# Sequence changes in a designed minibinder against a ribonuclease H1-like protein

The target was a ribonuclease H1-like protein from the wasp *Leptopilina heterotoma*, possibly a single domain of it. Enzymes of this family cut the RNA strand of RNA-DNA hybrids. The binder was a designed minibinder of 63 residues. Structures and effects alike were computed, not measured: they are likely, but unverified, predictions from a structural model.

Target sequence: MEPKKYNLSSDETGFTNVYTDGACLGNGRSSPKAGIGVFFETDHPLNISAPVDGKQTNNAAELQSATSAVLQAQKAGITKLRINTDSQYVIRSCTEWIPRRKTNGWAKASGKPVENKEQLQDLDRAISSLEVDWKHVPGHSGHPGNSQADDLAKRGAKR

Starting binder sequence: QRRYFGRYSLRFLRILYRIFARDDDSPDARRYAAVFERVEAAGPNASDADIAELRRLADRLFQ

Folding the sequences together gives this model.
């Protein structure tokens, strides 16, 4: 475990909170632009605003923002991370779908490829390095941390 | 699909690059960034040696 390099607060259970969000601009256009937002604290150097690598969709952005948050936390020496997201897709991916697909060899009963398989495998690999807890926050509800992550994601998509 | 990088996708390696190239000046992070930039610039022509080095560095940085 790397030594802690950053000053971040933990809650009473020892978890550091992060907020993640994905954005996809240019809906319906031939060249959509997606971005990721990772928010730890206001003006914190660990915050991330970046374009999505690869597939430019909202769900790919949500997966990548979570993966990026975990890797950033690992770099910072954080061992217990609570990921706050408005994406039920990400939460279900990590708590239901990835565990099930690891037991069935990443195959759908239909024979069709698992959507976002590589992105899901990346996220699964990242979260194995620390203790991760998932918390759903309603989107566009005025929650300050989620609003900051949304702004970072939108700015990331514009790069 | 998975082309050159063993158990890592290129996307995962680019995420690592962004994370380590931004804020980390450790020798491993700097070397990772330099190798990644060569691989990206070369595209399909990236050398086997650079690809293997990127895998080794990723293993050290992400345990």
């Amino acid at each position: 475990m790397e030594p802690k390099k950053y000053n971040l607060s933990s809650d009473e259970t020892g978890f550091t909170n992060v907020y993640t969000d994905g954005a996809c601009l240019g809906n319906g256009r031939s060249s959509p632009k997606a971005g990721i937002g990772v928010f730890f604290e206001t003006d914190h150097p660990l915050n991330i605003s970046a374009p999505v690598d690869g597939k430019q969709t909202n769900n790919a952005a949500e997966l990548q923002s979570a993966t990026s948050a975990v890797l950033q936390a690992q770099k910072a020496g954080i061992t217990k991370l609570r990921i706050n997201t408005d994406s039920q897709y990400v939460i279900r991916s990590c708590t239901e779908w990835i565990p099930r697909r690891k037991t069935n060899g990443w195959a759908k009963a239909s024979g069709k490829p698992v959507e976002n398989k590589e992105q899901l495998q990346d996220l699964d690999r990242a979260i194995s390095s620390l203790e991760v807890d998932w918390k759903h926050v309603p989107g566009h509800s005025g929650h300050p941390g989620n609003s900051q992550a949304d702004d970072l994601a939108k700015r990331g998509a514009k790069r | 699909q998975r082309r050159y990088f063993g158990r890592y996708s290129l996307r995962f390696l680019r995420i690592l690059y962004r994370i380590f190239a931004r804020d980390d000046d450790s020798p491993d992070a700097r070397r990772y960034a330099a190798v990644f930039e060569r691989v990206e610039a070369a595209g399909p022509n990236a050398s086997d040696a650079d690809i293997a080095e990127l895998r080794r560095l990723a293993d050290r940085l992400f345990q």

## The site and the starting interface

The modelled site combined two target helices, one contributing Q64, T67, S68, L71, Q74 and K75 and the other E118, D122, R125, A126 and S129, with nearby loop and strand residues such as K5, N47, A50, P51 and D53.

The binder's first helix supplied most of the contacts. Its F12, I15, L16 and I19 lay around the target's L71, while its arginines R11, R14 and R18 faced the target's acidic D53, E118 and D122. F20 rested on the target's K75, and D23, just past the helix, formed a salt bridge with that lysine. The loop before the helix (R7, Y8, S9) met R125 and D122, and F62, near the binder's far end, covered L71, Q74, R125, A126 and S129.

Each mutant below was compared with the running best, which at first was the starting design.

## F12Y

The binder edited by F12Y was predicted to bind the target about as strongly as before, and the running best stayed unchanged. F12, in the first helix, had rested against the target's T67, L71, D122 and R125. Y12 kept all of these but T67, and the binder's F62 lost its contact with A126. Tyrosine is still a broad aromatic residue, which probably explains why so little changed.

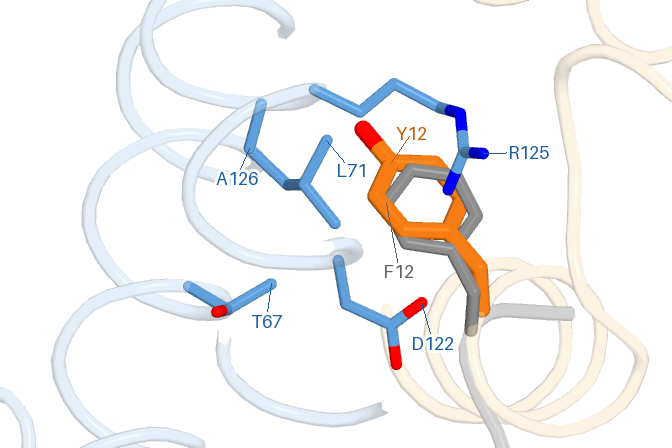
Close-up of F12Y, with the old side chain in gray, the new one in orange and target residues, including L71, D122 and R125, in blue. The close-ups each come from a single predicted structure, whose polar contacts are dashed; the text follows the consensus of the predictions, so the two can differ.

## F12Y with I19K

The F12Y, I19K mutant was evaluated; the predicted verdict was strongly detrimental, and it was not carried forward. I19 had sat against the target's L71 and K75, with its backbone hydrogen-bonded to K75. In the mutant, neither Y12 nor K19 could be placed reliably. Because F12Y alone had made little difference, I19K was the likelier cause: it put a positive charge beside a target lysine and gave up a greasy side chain next to L71.

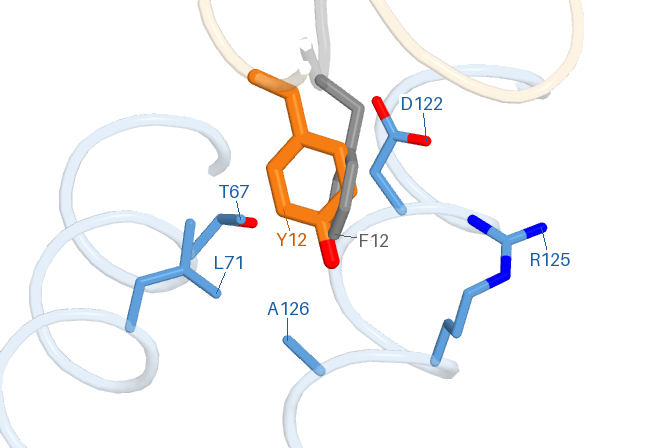
Close-up of F12Y in the F12Y, I19K mutant, with the target's L71, D122 and R125.

## F12P

The sequence containing F12P was predicted to bind the target more loosely, so the running best was kept. The contacts of F12 with T67, L71, D122 and R125 had no dependable counterpart, since the model was unsure where P12 belonged. Proline fits poorly within a helix and is much smaller than phenylalanine, and either property could have contributed.

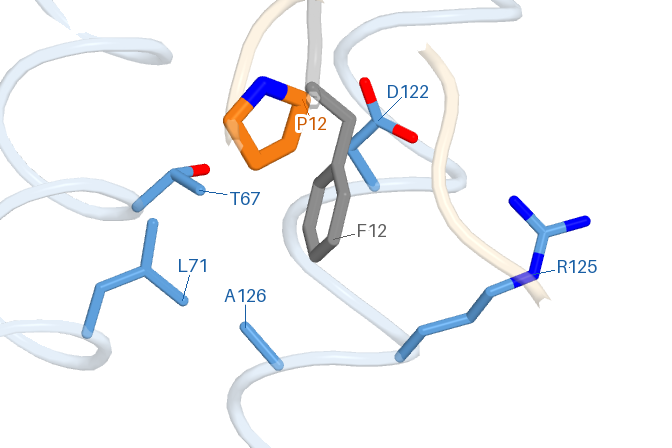
Close-up of F12P, with the target's T67, L71, D122 and R125.

## S9Y

The likely effect of S9Y was that binding became neither clearly stronger nor clearly weaker, and the running best stood. S9, just ahead of the first helix, had hydrogen-bonded to the target's D122. Y9 instead lay on E118 and hydrogen-bonded to Q121. Elsewhere, the binder's D23 and D25 gained polar contacts with the target's Y6 and K5, and the backbone of L61 gained one with Q74, while I15 lost its contact with L71. These exchanges may roughly have cancelled out.

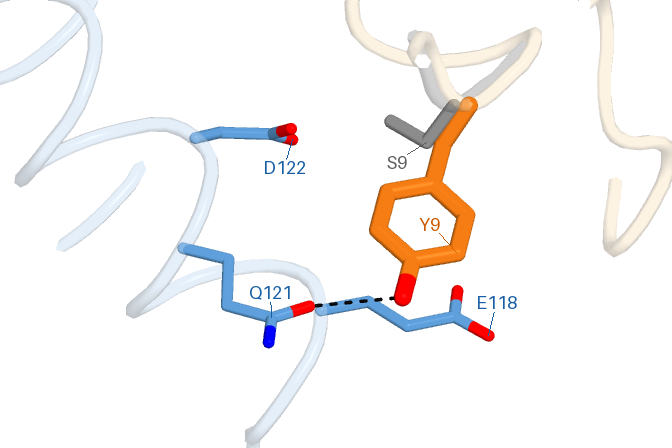
Close-up of S9Y, with the target's E118, Q121 and D122.

## R14E with R18P

Next to the running best, the R14E, R18P mutant was predicted to bind the target far worse, and it was dropped. Both arginines, on the first helix, had formed salt bridges with the target's D53. Neither E14 nor P18 was placed with confidence. Glutamate would bring a negative charge towards an aspartate, and proline both removes a positive charge and disfavors a helix. The two replacements were made together, so their shares of the loss cannot be separated.

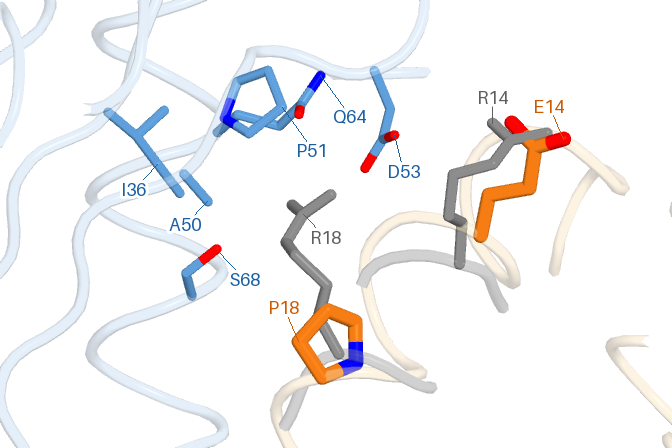
Close-up of R14E and R18P laid onto the earlier design's pose, with the target's A50, P51 and D53.

## F12M

The binder edited by F12M was predicted to bind the target about as strongly as the running best, which was retained. M12 kept contact with the target's L71, D122 and R125, and exchanged T67 for A126. At the edges, R7 lost its backbone hydrogen bond to R125, and F62 moved from A126 towards K75. Methionine is long and hydrophobic, so it could plausibly cover much of the surface that phenylalanine had.

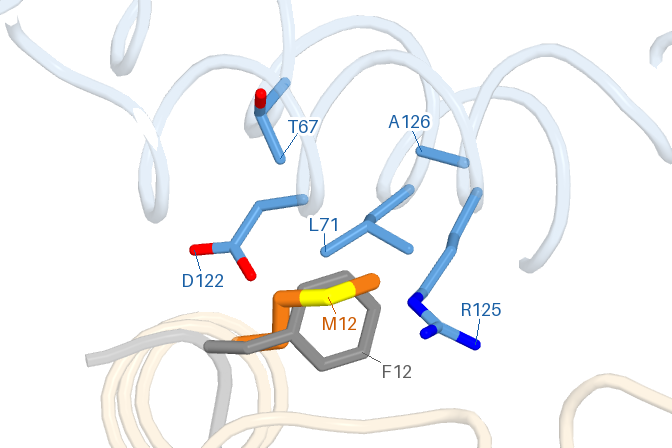
Close-up of F12M, with the target's L71, D122, R125 and A126.

## F20E

The F20E mutant was evaluated; the predicted verdict was beneficial, and it became the running best. F20, on the first helix, had only rested on the target's K75. E20 kept that contact and added a salt bridge, a natural match between opposite charges that may have helped. Other contacts moved too: S9 reached E118, R11 turned from D122 towards D53, and F62 lost its contact with Q74. The gain therefore cannot be pinned on the salt bridge alone.

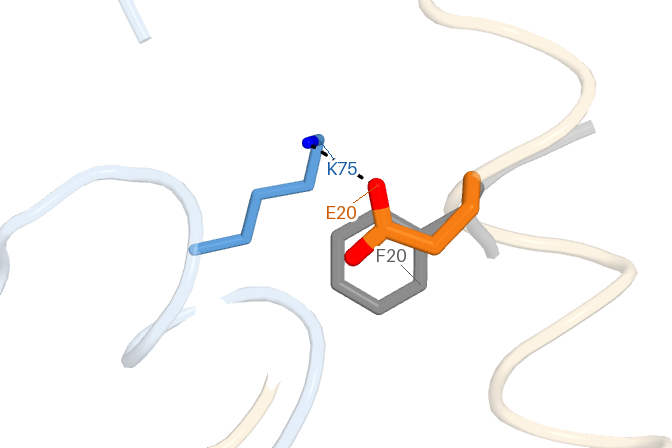
Close-up of F20E, with the target's K75.

## R11T

The sequence containing R11T was predicted to bind the target more tightly, and it became the new running best, now carrying F20E and R11T. R11 had formed salt bridges with the target's D53 and E118, hydrogen-bonded to the backbone of D53, and lain against D53, Q64 and Q119. T11 made fewer contacts: a hydrogen bond to D53, and packing against D53 and Q64. The contact changes do not explain the improvement. They show only that a small polar side chain could still serve D53 without arginine's charge.

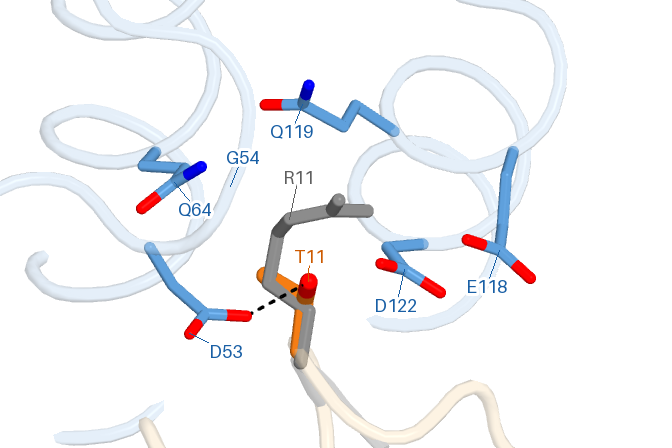
Close-up of R11T, with the target's D53, Q64, E118 and Q119.

## F62P

The likely effect of F62P was that binding became much weaker, so the running best was unchanged. F62, on the last helix, had covered the target's L71, R125, A126 and S129, with its backbone hydrogen-bonded to Q74. P62 had only a marginal contact with Q74. The salt bridges from the binder's E20 and D23 to K75 vanished as well. Losing a large aromatic surface is a plausible reason, as is proline's poor fit in a helix.

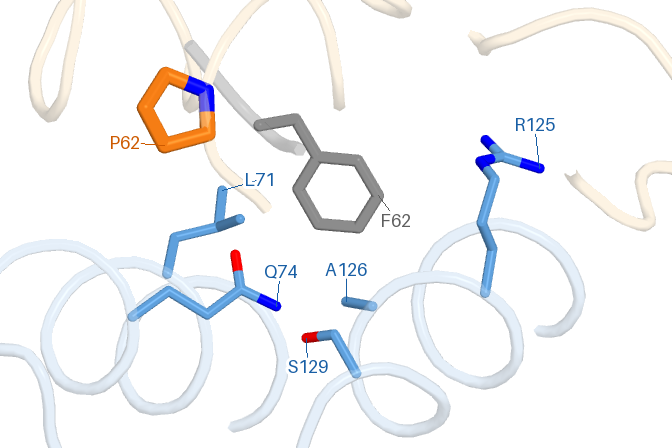
Close-up of F62P, with the target's L71, Q74, R125, A126 and S129.

## R7P

Next to the running best, the R7P mutant was predicted to bind the target about equally well, and it was not adopted. R7, in the loop before the first helix, had touched the target's R125 through a backbone hydrogen bond, and P7 kept that bond. Since the arginine side chain itself had made no listed contact, its removal probably cost little.

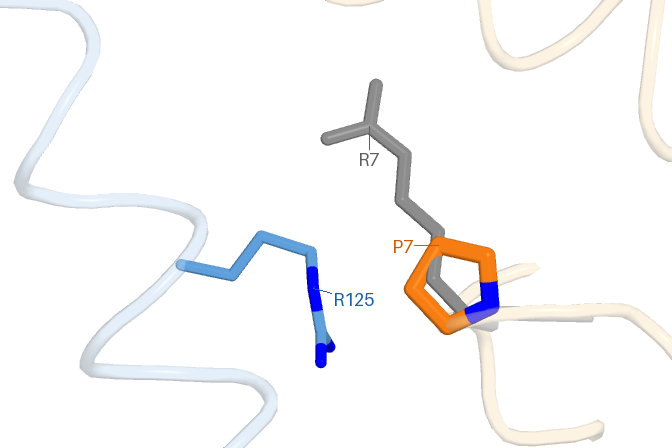
Close-up of R7P, with the target's R125.

## R7P with E20Y

The binder edited by R7P and E20Y was predicted to bind the target about as strongly as the running best, which again stayed in place. P7 kept the backbone hydrogen bond to R125. Y20 still lay on K75 but could not form glutamate's salt bridge. The salt bridge from D23 to K75 and the hydrogen bond from R22 to the backbone of P45 also disappeared, while I19 gained a backbone hydrogen bond to K75 and F62 regained Q74. With R7P neutral on its own, tyrosine appeared tolerable at position 20, so the E20 salt bridge was probably not indispensable.

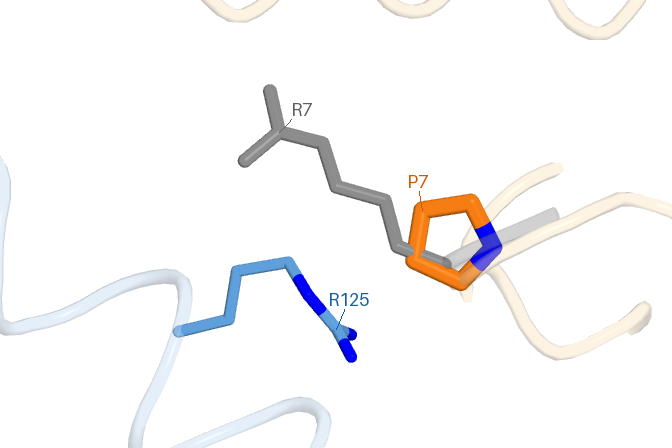
Close-up of R7P in the R7P, E20Y mutant, with the target's R125.

## Y4D with R7P

The Y4D, R7P mutant was evaluated; the predicted verdict was beneficial, and both replacements joined the running best. Position 4, in the leading loop, had no lasting contact with the target as either tyrosine or aspartate. P7 now lay against R125 instead of hydrogen-bonding through its backbone. R7P alone had been neutral, which points to Y4D or to the pairing, but Y4D was not tested by itself. The contacts leave the reason open.

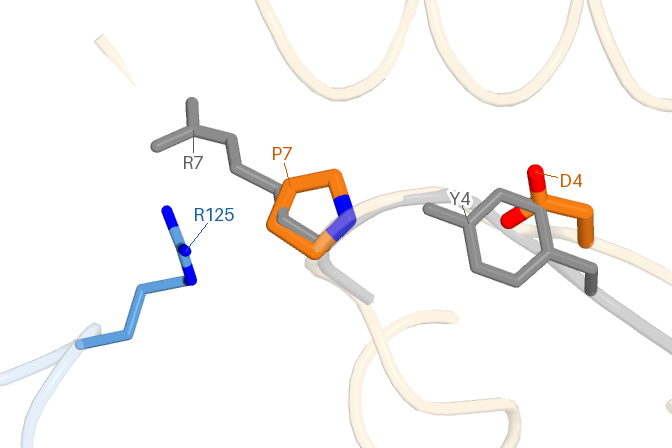
Close-up of Y4D and R7P, with the target's R125.

## I15V

The sequence containing I15V was predicted to bind the target more loosely, and the running best remained. I15, in the middle of the first helix, had nestled among the target's Q64, T67, S68 and L71. V15 kept Q64, S68 and L71 but no longer reached T67, and the neighboring T11 lost its contact with Q64. Valine is smaller than isoleucine, so it probably filled this part of the interface less well.

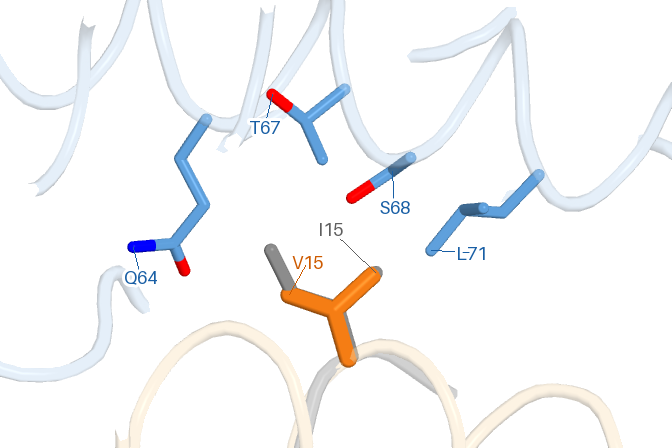
Close-up of I15V, with the target's Q64, T67, S68 and L71.

## P7R with T11R

The likely effect of P7R and T11R together was that binding became much weaker, and the running best was kept. These replacements restored the starting residues at both positions. R7 returned to a backbone hydrogen bond with R125. R11 formed salt bridges with D53 and E118 and lay on Q119, but the threonine's contacts with D53 and Q64 were gone. I15 also lost Q64, and F62 lost its backbone hydrogen bond to Q74. The added salt bridges evidently did not compensate in the model, though the blame cannot be divided between the two edits.

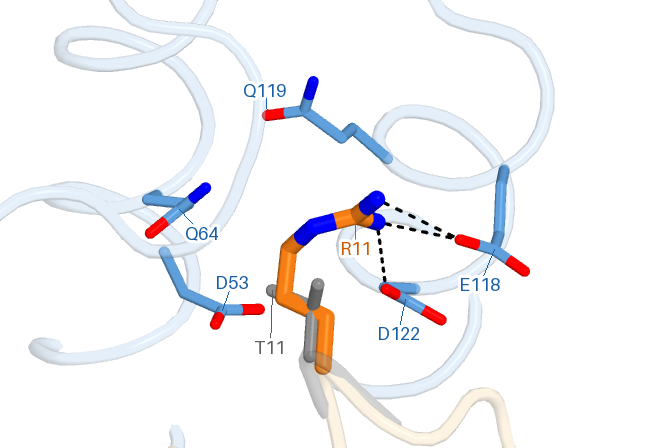
Close-up of T11R in the P7R, T11R mutant, with the target's D53, Q64, E118 and Q119.

## D23N

Next to the running best, the D23N mutant was predicted to bind the target worse, so it was set aside. D23, just after the first helix, had formed salt bridges with the target's K5 and K75 while lying against K75. N23 kept only the contact with K75. Asparagine is similar in size but uncharged, so the loss of attraction to the two lysines is a likely reason.

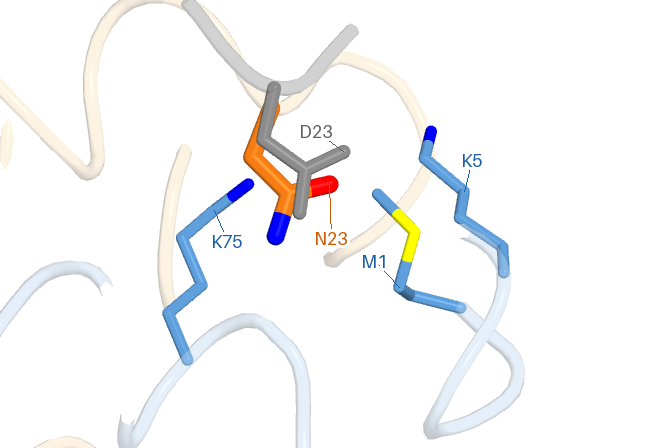
Close-up of D23N, with the target's K5 and K75.

## F62R

The binder edited by F62R was predicted to bind the target about as strongly as the running best, which did not change. R62 gave up the aromatic coverage of L71, R125, A126 and S129, and F12 lost its contact with R125. The backbone hydrogen bond to Q74 survived, and the new side chain hydrogen-bonded to the backbone of R125. That polar contact may have offset some of the lost packing.

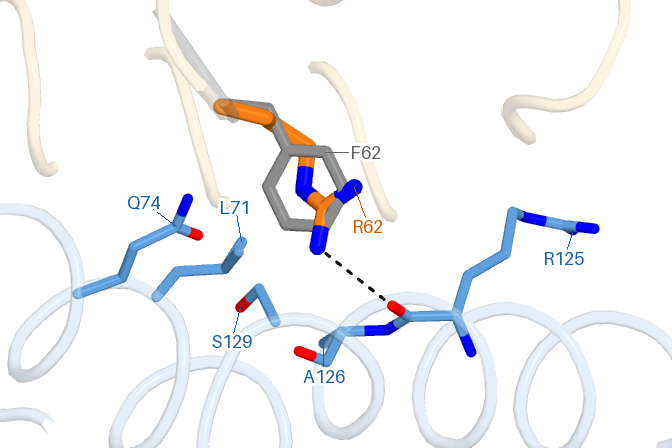
Close-up of F62R, with the target's L71, Q74, R125 and A126.

## D25K with A29I

The D25K, A29I mutant was evaluated; the predicted verdict was strongly detrimental, and the running best stood. D25, in the loop after the first helix, and A29, on the second helix, had made only slight contacts with the target's K5 and K75 respectively. Neither replacement kept a lasting contact. E20 lost its salt bridge with K75 and F12 its contact with R125, although I19 gained contacts with S68 and K75. Placing a lysine near K5 swaps attraction for repulsion, which may have contributed, but the effect of A29I was not isolated.

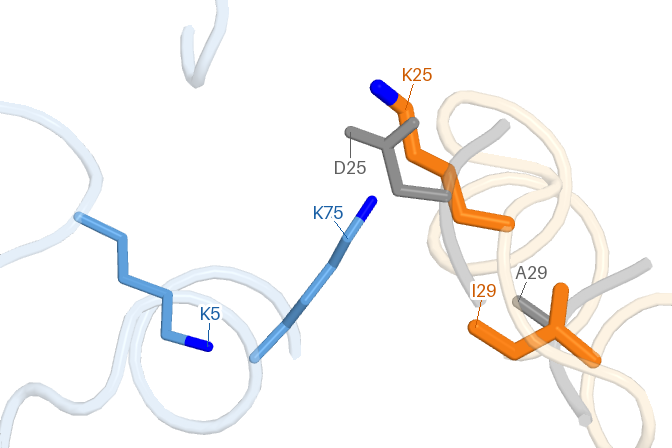
Close-up of D25K and A29I, with the target's K5 and K75.

## A29L with L61I

The sequence containing A29L and L61I was predicted to bind the target far more loosely, and it was not carried forward. A29 had only brushed K75, and L61, on the last helix, had only brushed Q74; L29 and I61 held neither contact. E20 again lost its salt bridge with K75, and F12 exchanged R125 for T67. Such small changes at the interface do not readily explain so large a drop, and the two edits cannot be told apart.

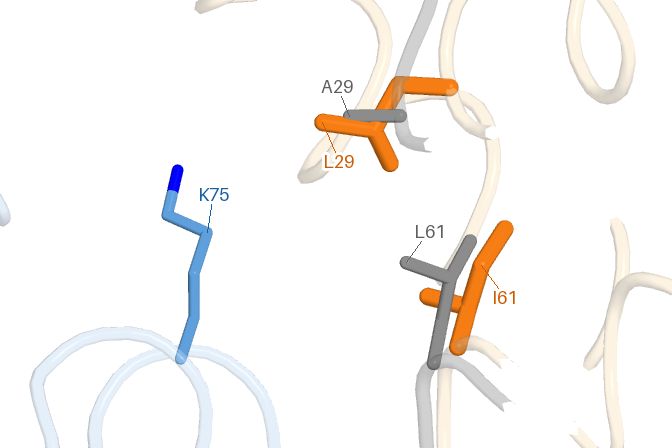
Close-up of A29L and L61I, with the target's K75.

## The final design

The overall best was the mutant carrying Y4D, R7P, R11T and F20E, predicted to bind the target far better than the starting design.

Final binder sequence: QRRDFGPYSLTFLRILYRIEARDDDSPDARRYAAVFERVEAAGPNASDADIAELRRLADRLFQ

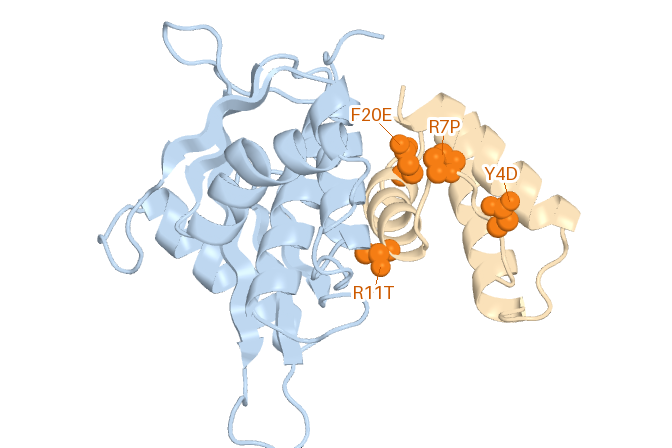
The whole final complex, with the target in pale blue, the binder in pale orange and the side chains that differ from the starting design as orange spheres.

## What this target wants from a binder

The predictions favored a first helix with a hydrophobic face against the target's L71 and its neighbors. Position 15 preferred isoleucine to the smaller valine. Position 12 accepted phenylalanine, tyrosine or methionine, but not proline. Position 19 appeared to need a hydrophobic residue, as lysine was the likelier culprit in its paired trial.

Around that face, charge mattered in places. Aspartate at position 23 was favored over asparagine, consistent with its salt bridges to the target's K5 and K75. At position 20, glutamate improved on phenylalanine, yet tyrosine, tested alongside R7P, did about as well as glutamate. Near D53, threonine at position 11 was favored over arginine, a reminder that more salt bridges need not mean stronger predicted binding. R14 and R18 are best kept, though they were only challenged together.

Position 62 accepted phenylalanine or arginine but not proline, and position 9 accepted serine or tyrosine. Proline at position 7, in a loop, was neutral alone and part of a gain when paired with Y4D.

The predictions therefore advise against proline at helix positions 12 and 62, lysine near the target's K5 and K75, and trimming the side chain at position 15. They also urge caution at positions 25, 29 and 61, where paired edits were costly even though the original residues barely met the target.